# Reading the interface between a minibinder and a nucleotidyltransferase

The starting design is a 64-residue minibinder that lays its third helix and the following loop against a nucleotidyltransferase from Methanobacteriaceae. All structures and outcomes here are computed predictions, not measurements.

Target sequence: MDFKLATELTRDIKKIKGVLSVIYPGAAASKTLKNVDLMVVHTAPSESNFSKVNDLVSGKFHIKQVTLDELGTNPELTAAMEGEGVLLHGKAVDITAEGMNLKSRIILTYDTTKMNQNDRNKLNRALYGGISTYKKDGERIVKEYPGIVSKINAQKLGKGVLMVDRFNSSLVTQTLKTFQAQWKEIPVWTY

Starting binder: MENVRKYLGDEKNIEKLKAYLKRQGLDPDDEEILESFARNVALRKEGKRYIGVLYVDEEIAEIL

Here is the predicted structure of the unmutated complex.
């Protein structure tokens, strides 16, 4: 489904009472939503309203219809929609404000075994920071440099394992890419 | 157009968004498309966790 068609369909879909939001997931959407052409969020379950939406759209398109309660109990779906798509109509659903109390995070693992020791040290200073000492005017000066992990409030879970808010994961992965480290990302929901 | 200006403020930002839409193959003068994307830019800058809002599109992030 192209974006122009999605906007045209949204003009009709938004007239259905109980439709809260209409979202276009995008062409490069996550694996969870790669076959979804349009997402419609309803305030409550209604077979009549779901059927009205289905009647407006050609059967060749996949329309994902959910309720607010379903978003609150399906963290894989909400994680897949976070950071992707375009809100075409209605309320922006704030996961934290709708009583969903879950945070979208990434468990990020990285591997430095193919890096030389100098590059490993530089990566560690970039992620976790460091301390510099030098003398100026006969005084020892200690300067502490914060790392990315501290700046974004990420959590070190172990050697080469981080918990990162999804909004900030690209800061870590861009740094890992700069040092040519390999990494894996596991999307999770946490309290 | 009033909502677009409310979301983006400066005419420079509106022209950046129009250029982005043109590169995506979208009509930069379609007011509904323009308003939808402008609203998504503003929502992204709020720093809240919204479903279906572009957080990782670097071109969108540079508009504001």
């Amino acid at each position: 489904m192209d974006f122009k068609l999605a906007t045209e369909l949204t003009r009709d879909i938004k007239k259905i009472k109980g439709v809260l939001s209409v979202i276009y997931p995008g062409a490069a959407a996550s694996k969870t939503l790669k076959n979804v052409d349009l997402m419609v969020v309803h305030t409550a379950p209604s077979e009549s309203n779901f059927s009205k939406v289905n009647d407006l759209v050609s059967g060749k398109f996949h329309i994902k219809q959910v309720t607010l309660d379903e978003l609150g109990t399906n963290p894989e779906l909400t994680a897949a929609m976070e950071g992707e798509g375009v809100l075409l109509h209605g309320k922006a659903v704030d996961i934290t404000a709708e009583g969903m109390n879950l945070k979208s995070r990434i468990i990020l693992t990285y591997d430095t075994t193919k890096m030389n020791q100098n590059d490993r040290n530089k990566l560690n200073r970039a992620l976790y920071g460091g301390i510099s000492t030098y003398k100026k005017d006969g005084e020892r000066i200690v300067k502490e440099y914060p790392g990315i992990v501290s700046k974004i409030n990420a959590q070190k879970l172990g050697k080469g394992v981080l918990m990162v808010d999804r909004f900030n994961s690209s800061l870590v992965t861009q740094t890992l890419k700069t040092f040519q480290a390999q990494w894996k990302e596991i999307p999770v929901w946490t309290y | 157009m009033e909502n677009v200006r409310k979301y983006l403020g400066d005419e420079k930002n509106i022209e950046k968004l129009k250029a982005y839409l043109k590169r995506q193959g979208l009509d930069p003068d379609d007011e509904e498309i323009l308003e939808s994307f402008a609203r998504n830019v503003a929502l992204r800058k709020e720093g809240k966790r919204y479903i279906g809002v572009l957080y990782v599109d670097e071109e969108i992030a540079e508009i504001l």

The binder's helix covers target Phe3, Val86 and Leu87. Its loop, from Arg49 to Tyr55, forms backbone hydrogen bonds along the target between Met81 and Ile95. Each variant is compared with its parent, the best design so far, and every change is in the binder.

## 1. R49K

Problem: Arg49 forms a salt bridge with target Glu82, touches Lys103 and Phe167, and bonds backbone to backbone with Ile95. How does lysine compare?

Solution: The calculation disfavors it, and the parent stays. No reliable placement emerges, so contacts cannot explain the result.

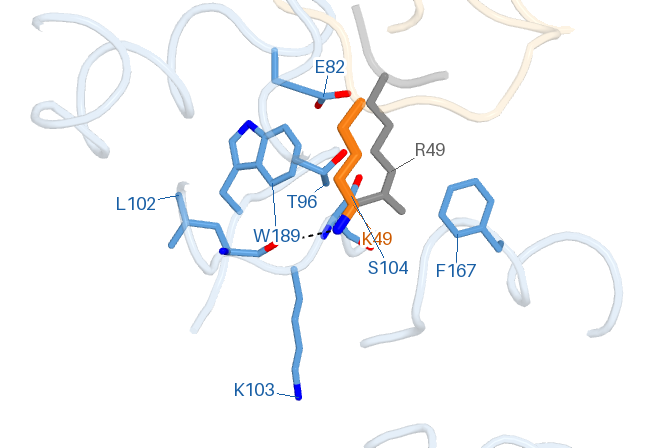
R49K near target Glu82, Lys103 and Phe167, with the old side chain gray, the new one orange and target residues blue. Each close-up shows one of several predicted models, with close polar atoms joined by dashes; the text follows the consensus of the predictions, so the two can differ.

## 2. I51G and V56T

Problem: In the loop, Ile51 nestles among target Leu71, Thr78, Met81, Val93 and Ile95, while Val56 grazes Gly83. What do glycine and threonine do?

Solution: The pair is disfavored and dropped. Its placement is uncertain, but glycine would plausibly leave a hydrophobic pocket empty and loosen the loop.

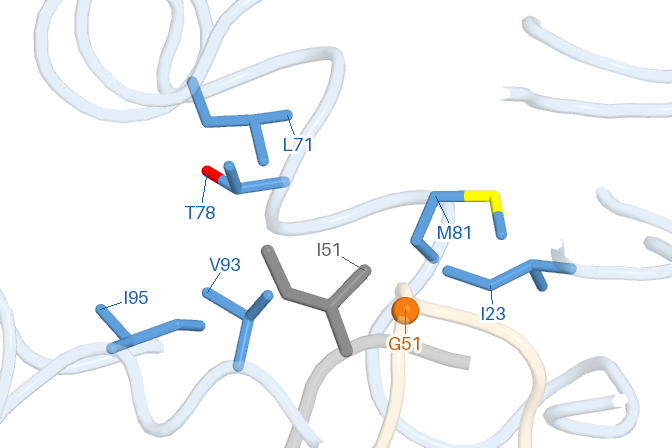
I51G, laid onto the parent's pose, among target Thr78, Met81, Val93 and Ile95.

## 3. F37E and I51M

Problem: Helix residue Phe37 rests against target Phe3 and Val86, and Ile51 occupies the pocket by target Met81. How do glutamate and methionine fare?

Solution: This variant is disfavored and set aside, without a dependable pose. A charge on a nonpolar patch could be responsible, as could a more flexible side chain at the pocket.

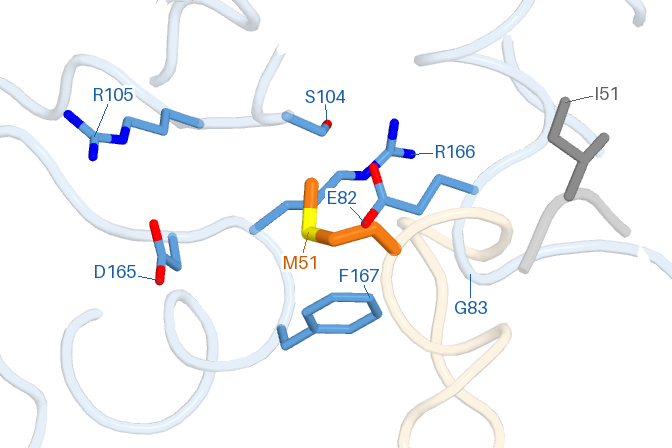
I51M, laid onto the parent's pose, with target Glu82, Gly83 and Phe167.

## 4. S36I

Problem: Ser36, on the helix, only brushes target Leu87 and Leu88. What happens with isoleucine?

Solution: The calculation strongly favors it, making this the new parent. Ile36 meets target Thr7 and Leu88, probably filling space that small, polar serine leaves open.

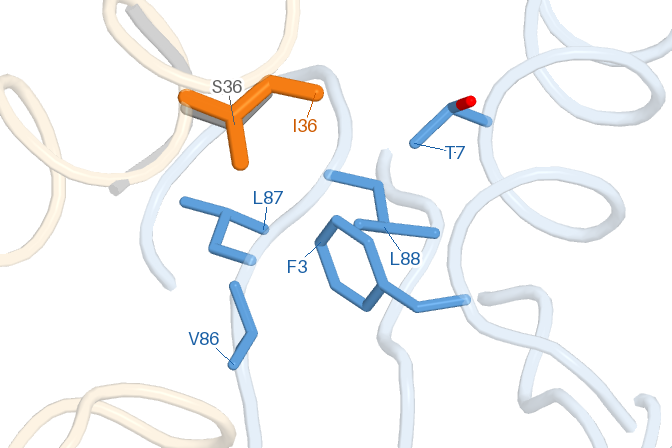
S36I beside target Thr7, Leu87 and Leu88.

## 5. N40F

Problem: Helix residue Asn40 lies against target Val86 and Leu87 and hydrogen-bonds to the Leu87 backbone. How does phenylalanine compare?

Solution: It is strongly disfavored, so Asn40 stays. Phe40 just skims target Gly85 and Val86, and binder Leu54 loses its backbone bond to Gly85. The site appears to need a compact hydrogen-bonding group.

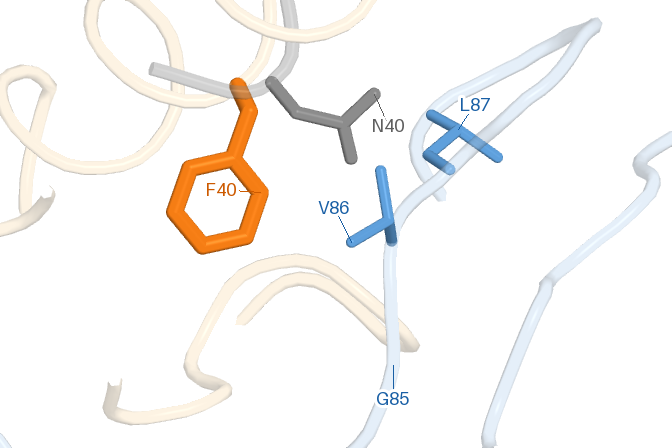
N40F beside target Gly85, Val86 and Leu87.

## 6. Y50P and V56S

Problem: Loop residue Tyr50 lies across target Ala92, Val93 and Asp94, while Val56 grazes Gly83. What follows from proline and serine?

Solution: The calculation disfavors the pair, and the parent stands. Pro50 reaches only target Ala92, Ser56 makes no lasting contact, and binder Arg49 loses its hydrogen bonds to target Ile95 and Leu102. Proline may distort the loop, though its effect is not isolated.

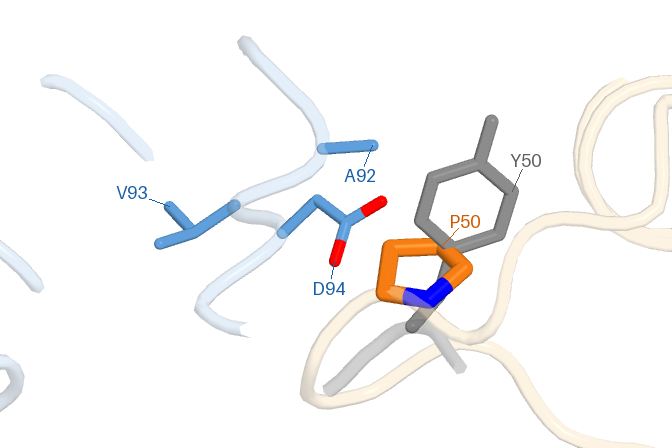
Y50P beside target Ala92, Val93 and Asp94.

## 7. D30E and R49D

Problem: Loop residues Asp30 and Arg49 form salt bridges with target Lys4 and Glu82, respectively. What if the first lengthens and the second reverses charge?

Solution: The calculation is about indifferent, and the parent is kept. Glu30 still pairs with target Lys4. Asp49 loses the links to target Glu82 and Leu102 but retains the backbone bond to Ile95, suggesting that this position's salt bridge is dispensable.

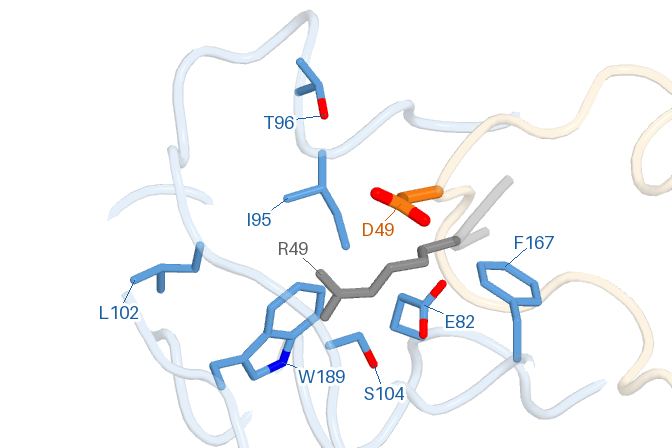
R49D near target Glu82, Ile95 and Leu102.

## 8. G9P and Y55F

Problem: Gly9 sits in a loop without stable target contact, and Tyr55 bonds through its backbone to target Gly83. How do proline and phenylalanine fare?

Solution: The pair is favored, and both changes carry forward. Pro9 stays off the interface, while Phe55 only brushes target Gly83, Glu84 and Gly85. These contacts do not explain the gain, although proline might stiffen the binder.

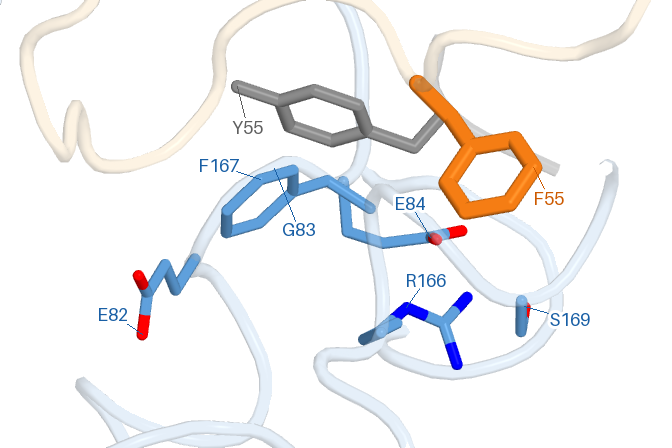
Y55F near target Gly83, Glu84 and Phe167.

## 9. I36M

Problem: Ile36 sits against target Thr7 and Leu88. What does methionine, also hydrophobic, do here?

Solution: The calculation strongly disfavors it, so isoleucine remains. Met36 keeps target Thr7 but loses Leu88, and the bridge from binder Asp30 to target Lys4 disappears. Isoleucine's compact, branched shape probably matters alongside its hydrophobicity.

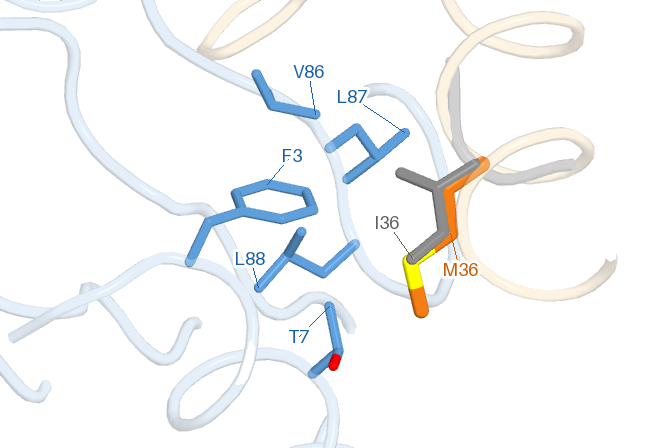
I36M beside target Thr7 and Leu88.

## 10. N40W and F55Q

Problem: Asn40 hydrogen-bonds to the backbone of target Leu87, while Phe55 lightly touches the target loop around Glu84. How do tryptophan and glutamine compare?

Solution: They are strongly disfavored, and neither is kept. Gln55 gains a backbone bond to target Gly83, but Trp40 finds no lasting contact. Given N40F, a bulky ring at position 40 is the likelier cause.

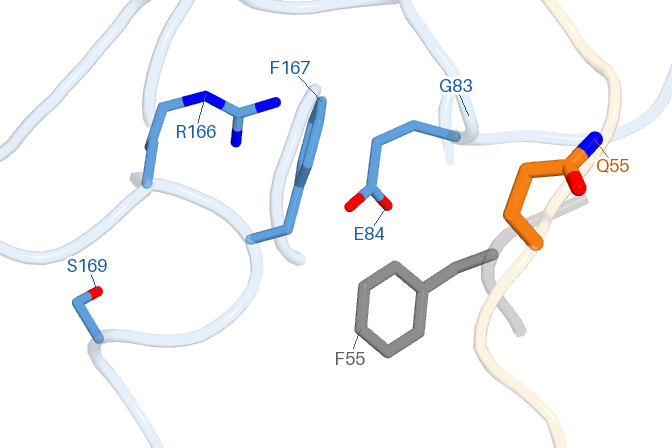
F55Q near target Gly83, Glu84 and Phe167.

## 11. Y50F and G52S

Problem: Tyr50 covers target Ala92 through Asp94, and loop residue Gly52 makes backbone bonds with target Met81 and Leu87. What if one loses a hydroxyl and the other gains a side chain?

Solution: The variant is disfavored, leaving the parent in place. Both positions keep their contacts and Ser52 adds target Ile23, while binder Ile36 loses target Thr7. Serine may crowd a tight spot, but the contacts give no clear cause.

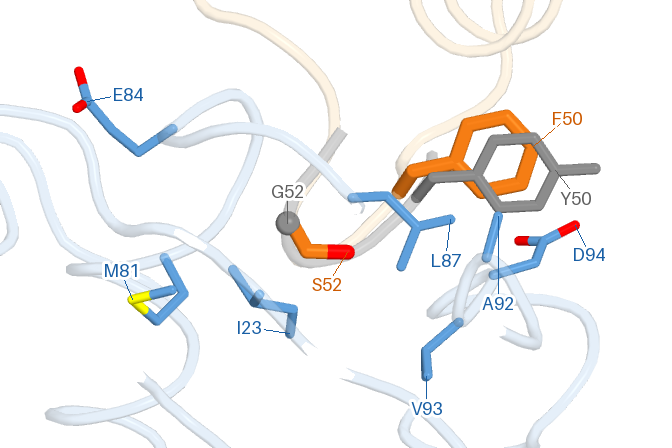
Y50F and G52S with target Ile23, Met81, Leu87 and Ala92 through Asp94.

## 12. R49K and F55R

Problem: Arg49 bridges to target Glu82 and hydrogen-bonds with Ile95 and Leu102, while Phe55 skims target Glu84 and its neighbors. What do lysine and arginine do together?

Solution: The calculation favors this pair, which becomes the parent. Arg55 forms salt bridges with target Glu84 and Glu185 and a hydrogen bond to Ser169. Lys49 keeps the Ile95 bond and touches target Glu82 and Trp189, while binder Arg44 takes over the Glu82 bridge. Since R49K alone is disfavored in the starting design, Arg55 meeting an acidic patch plausibly drives the gain, though the backgrounds differ.

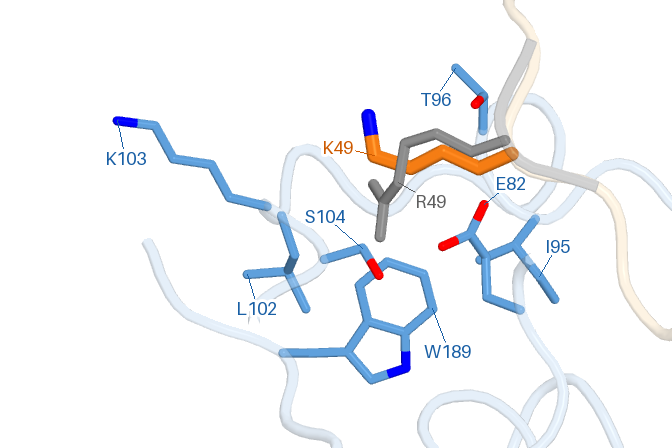
R49K near target Glu82, Ile95 and Trp189.

## 13. I51H and L54Q

Problem: Ile51 sits among target Thr78, Met81, Val93 and Ile95, and Leu54 shares a backbone bond with target Gly85. How do more polar residues fare at these loop positions?

Solution: They are strongly disfavored and discarded. The binder shifts, His51 lies against target Phe167, Gln54 loses steady contact, and Lys49 loses its bond to target Ile95. Removing a hydrophobic anchor probably unseats the loop, though either change could contribute.

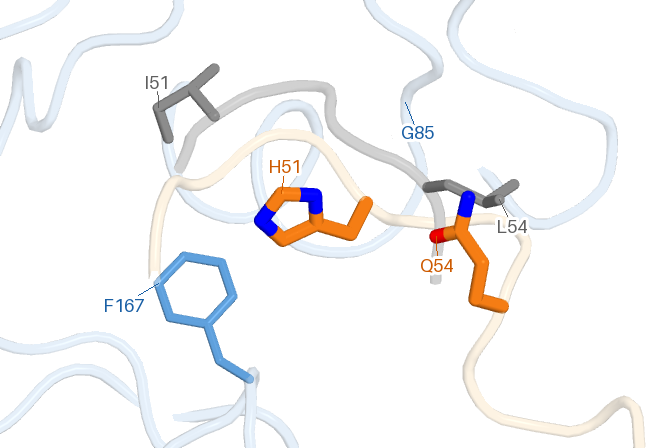
I51H and L54Q near target Gly85 and Phe167, with the parent laid onto the variant's pose.

## 14. K49R and R55P

Problem: Lys49 touches target Glu82 and Trp189, and Arg55 pairs with target Glu84 and Glu185. What results from arginine and proline?

Solution: The calculation rates the two designs about level, so the parent stays. Arg49 regains its links to target Glu82 and Leu102, while Pro55 simply rests on Glu84. Gains at one position may offset losses at the other, or proline may itself suit this loop.

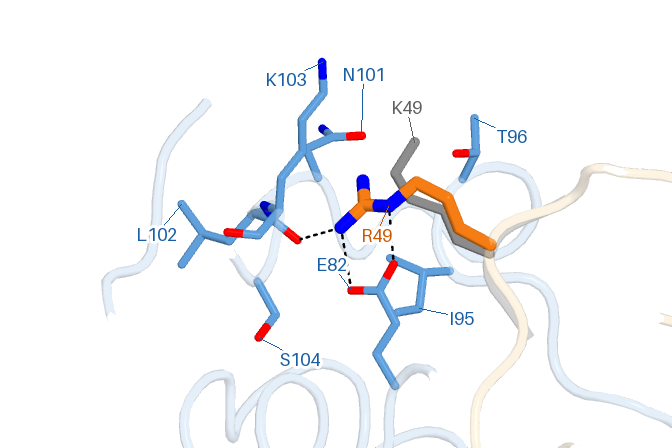
K49R near target Glu82, Leu102 and Lys103.

## 15. F37V

Problem: Phe37 spans target Phe3 and Val86. How does the smaller valine compare?

Solution: Valine is disfavored by the calculation, and Phe37 stays. Val37 hardly reaches target Phe3 and loses Val86, suggesting that this patch needs a large nonpolar side chain.

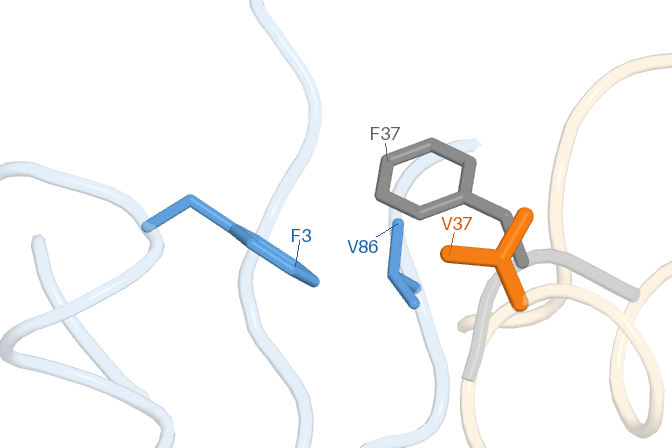
F37V beside target Phe3 and Val86.

## What this target wants

The best design is variant 12, which carries G9P, S36I, R49K and Y55R. It is strongly favored over the start, and its interface is confidently predicted.

Final binder: MENVRKYLPDEKNIEKLKAYLKRQGLDPDDEEILEIFARNVALRKEGKKYIGVLRVDEEIAEIL

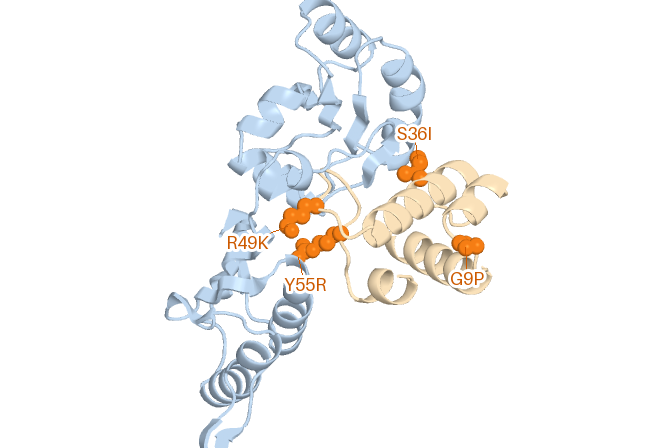
The final complex, with the target pale blue, the binder pale orange and side chains that differ from the start as orange spheres.

On the binder's helix, the predictions favor branched, hydrophobic Ile36 against target Leu88, aromatic Phe37 over target Phe3 and Val86, and compact, polar Asn40 bonded to the backbone of target Leu87. Single changes support each of these preferences.

In the binder's loop, where most evidence comes from paired changes, they favor Tyr50 across target Ala92 through Asp94, Ile51 in the hydrophobic pocket, and glycine at 52, with backbone bonds intact. Positions 49 and 55 allow more variety: lysine with arginine does about as well as arginine with proline.

The predictions argue against methionine at 36, a small side chain at 37 and bulky rings at 40. Less directly, they discourage an acid at 37, proline at 50, and replacing Ile51 or Gly52.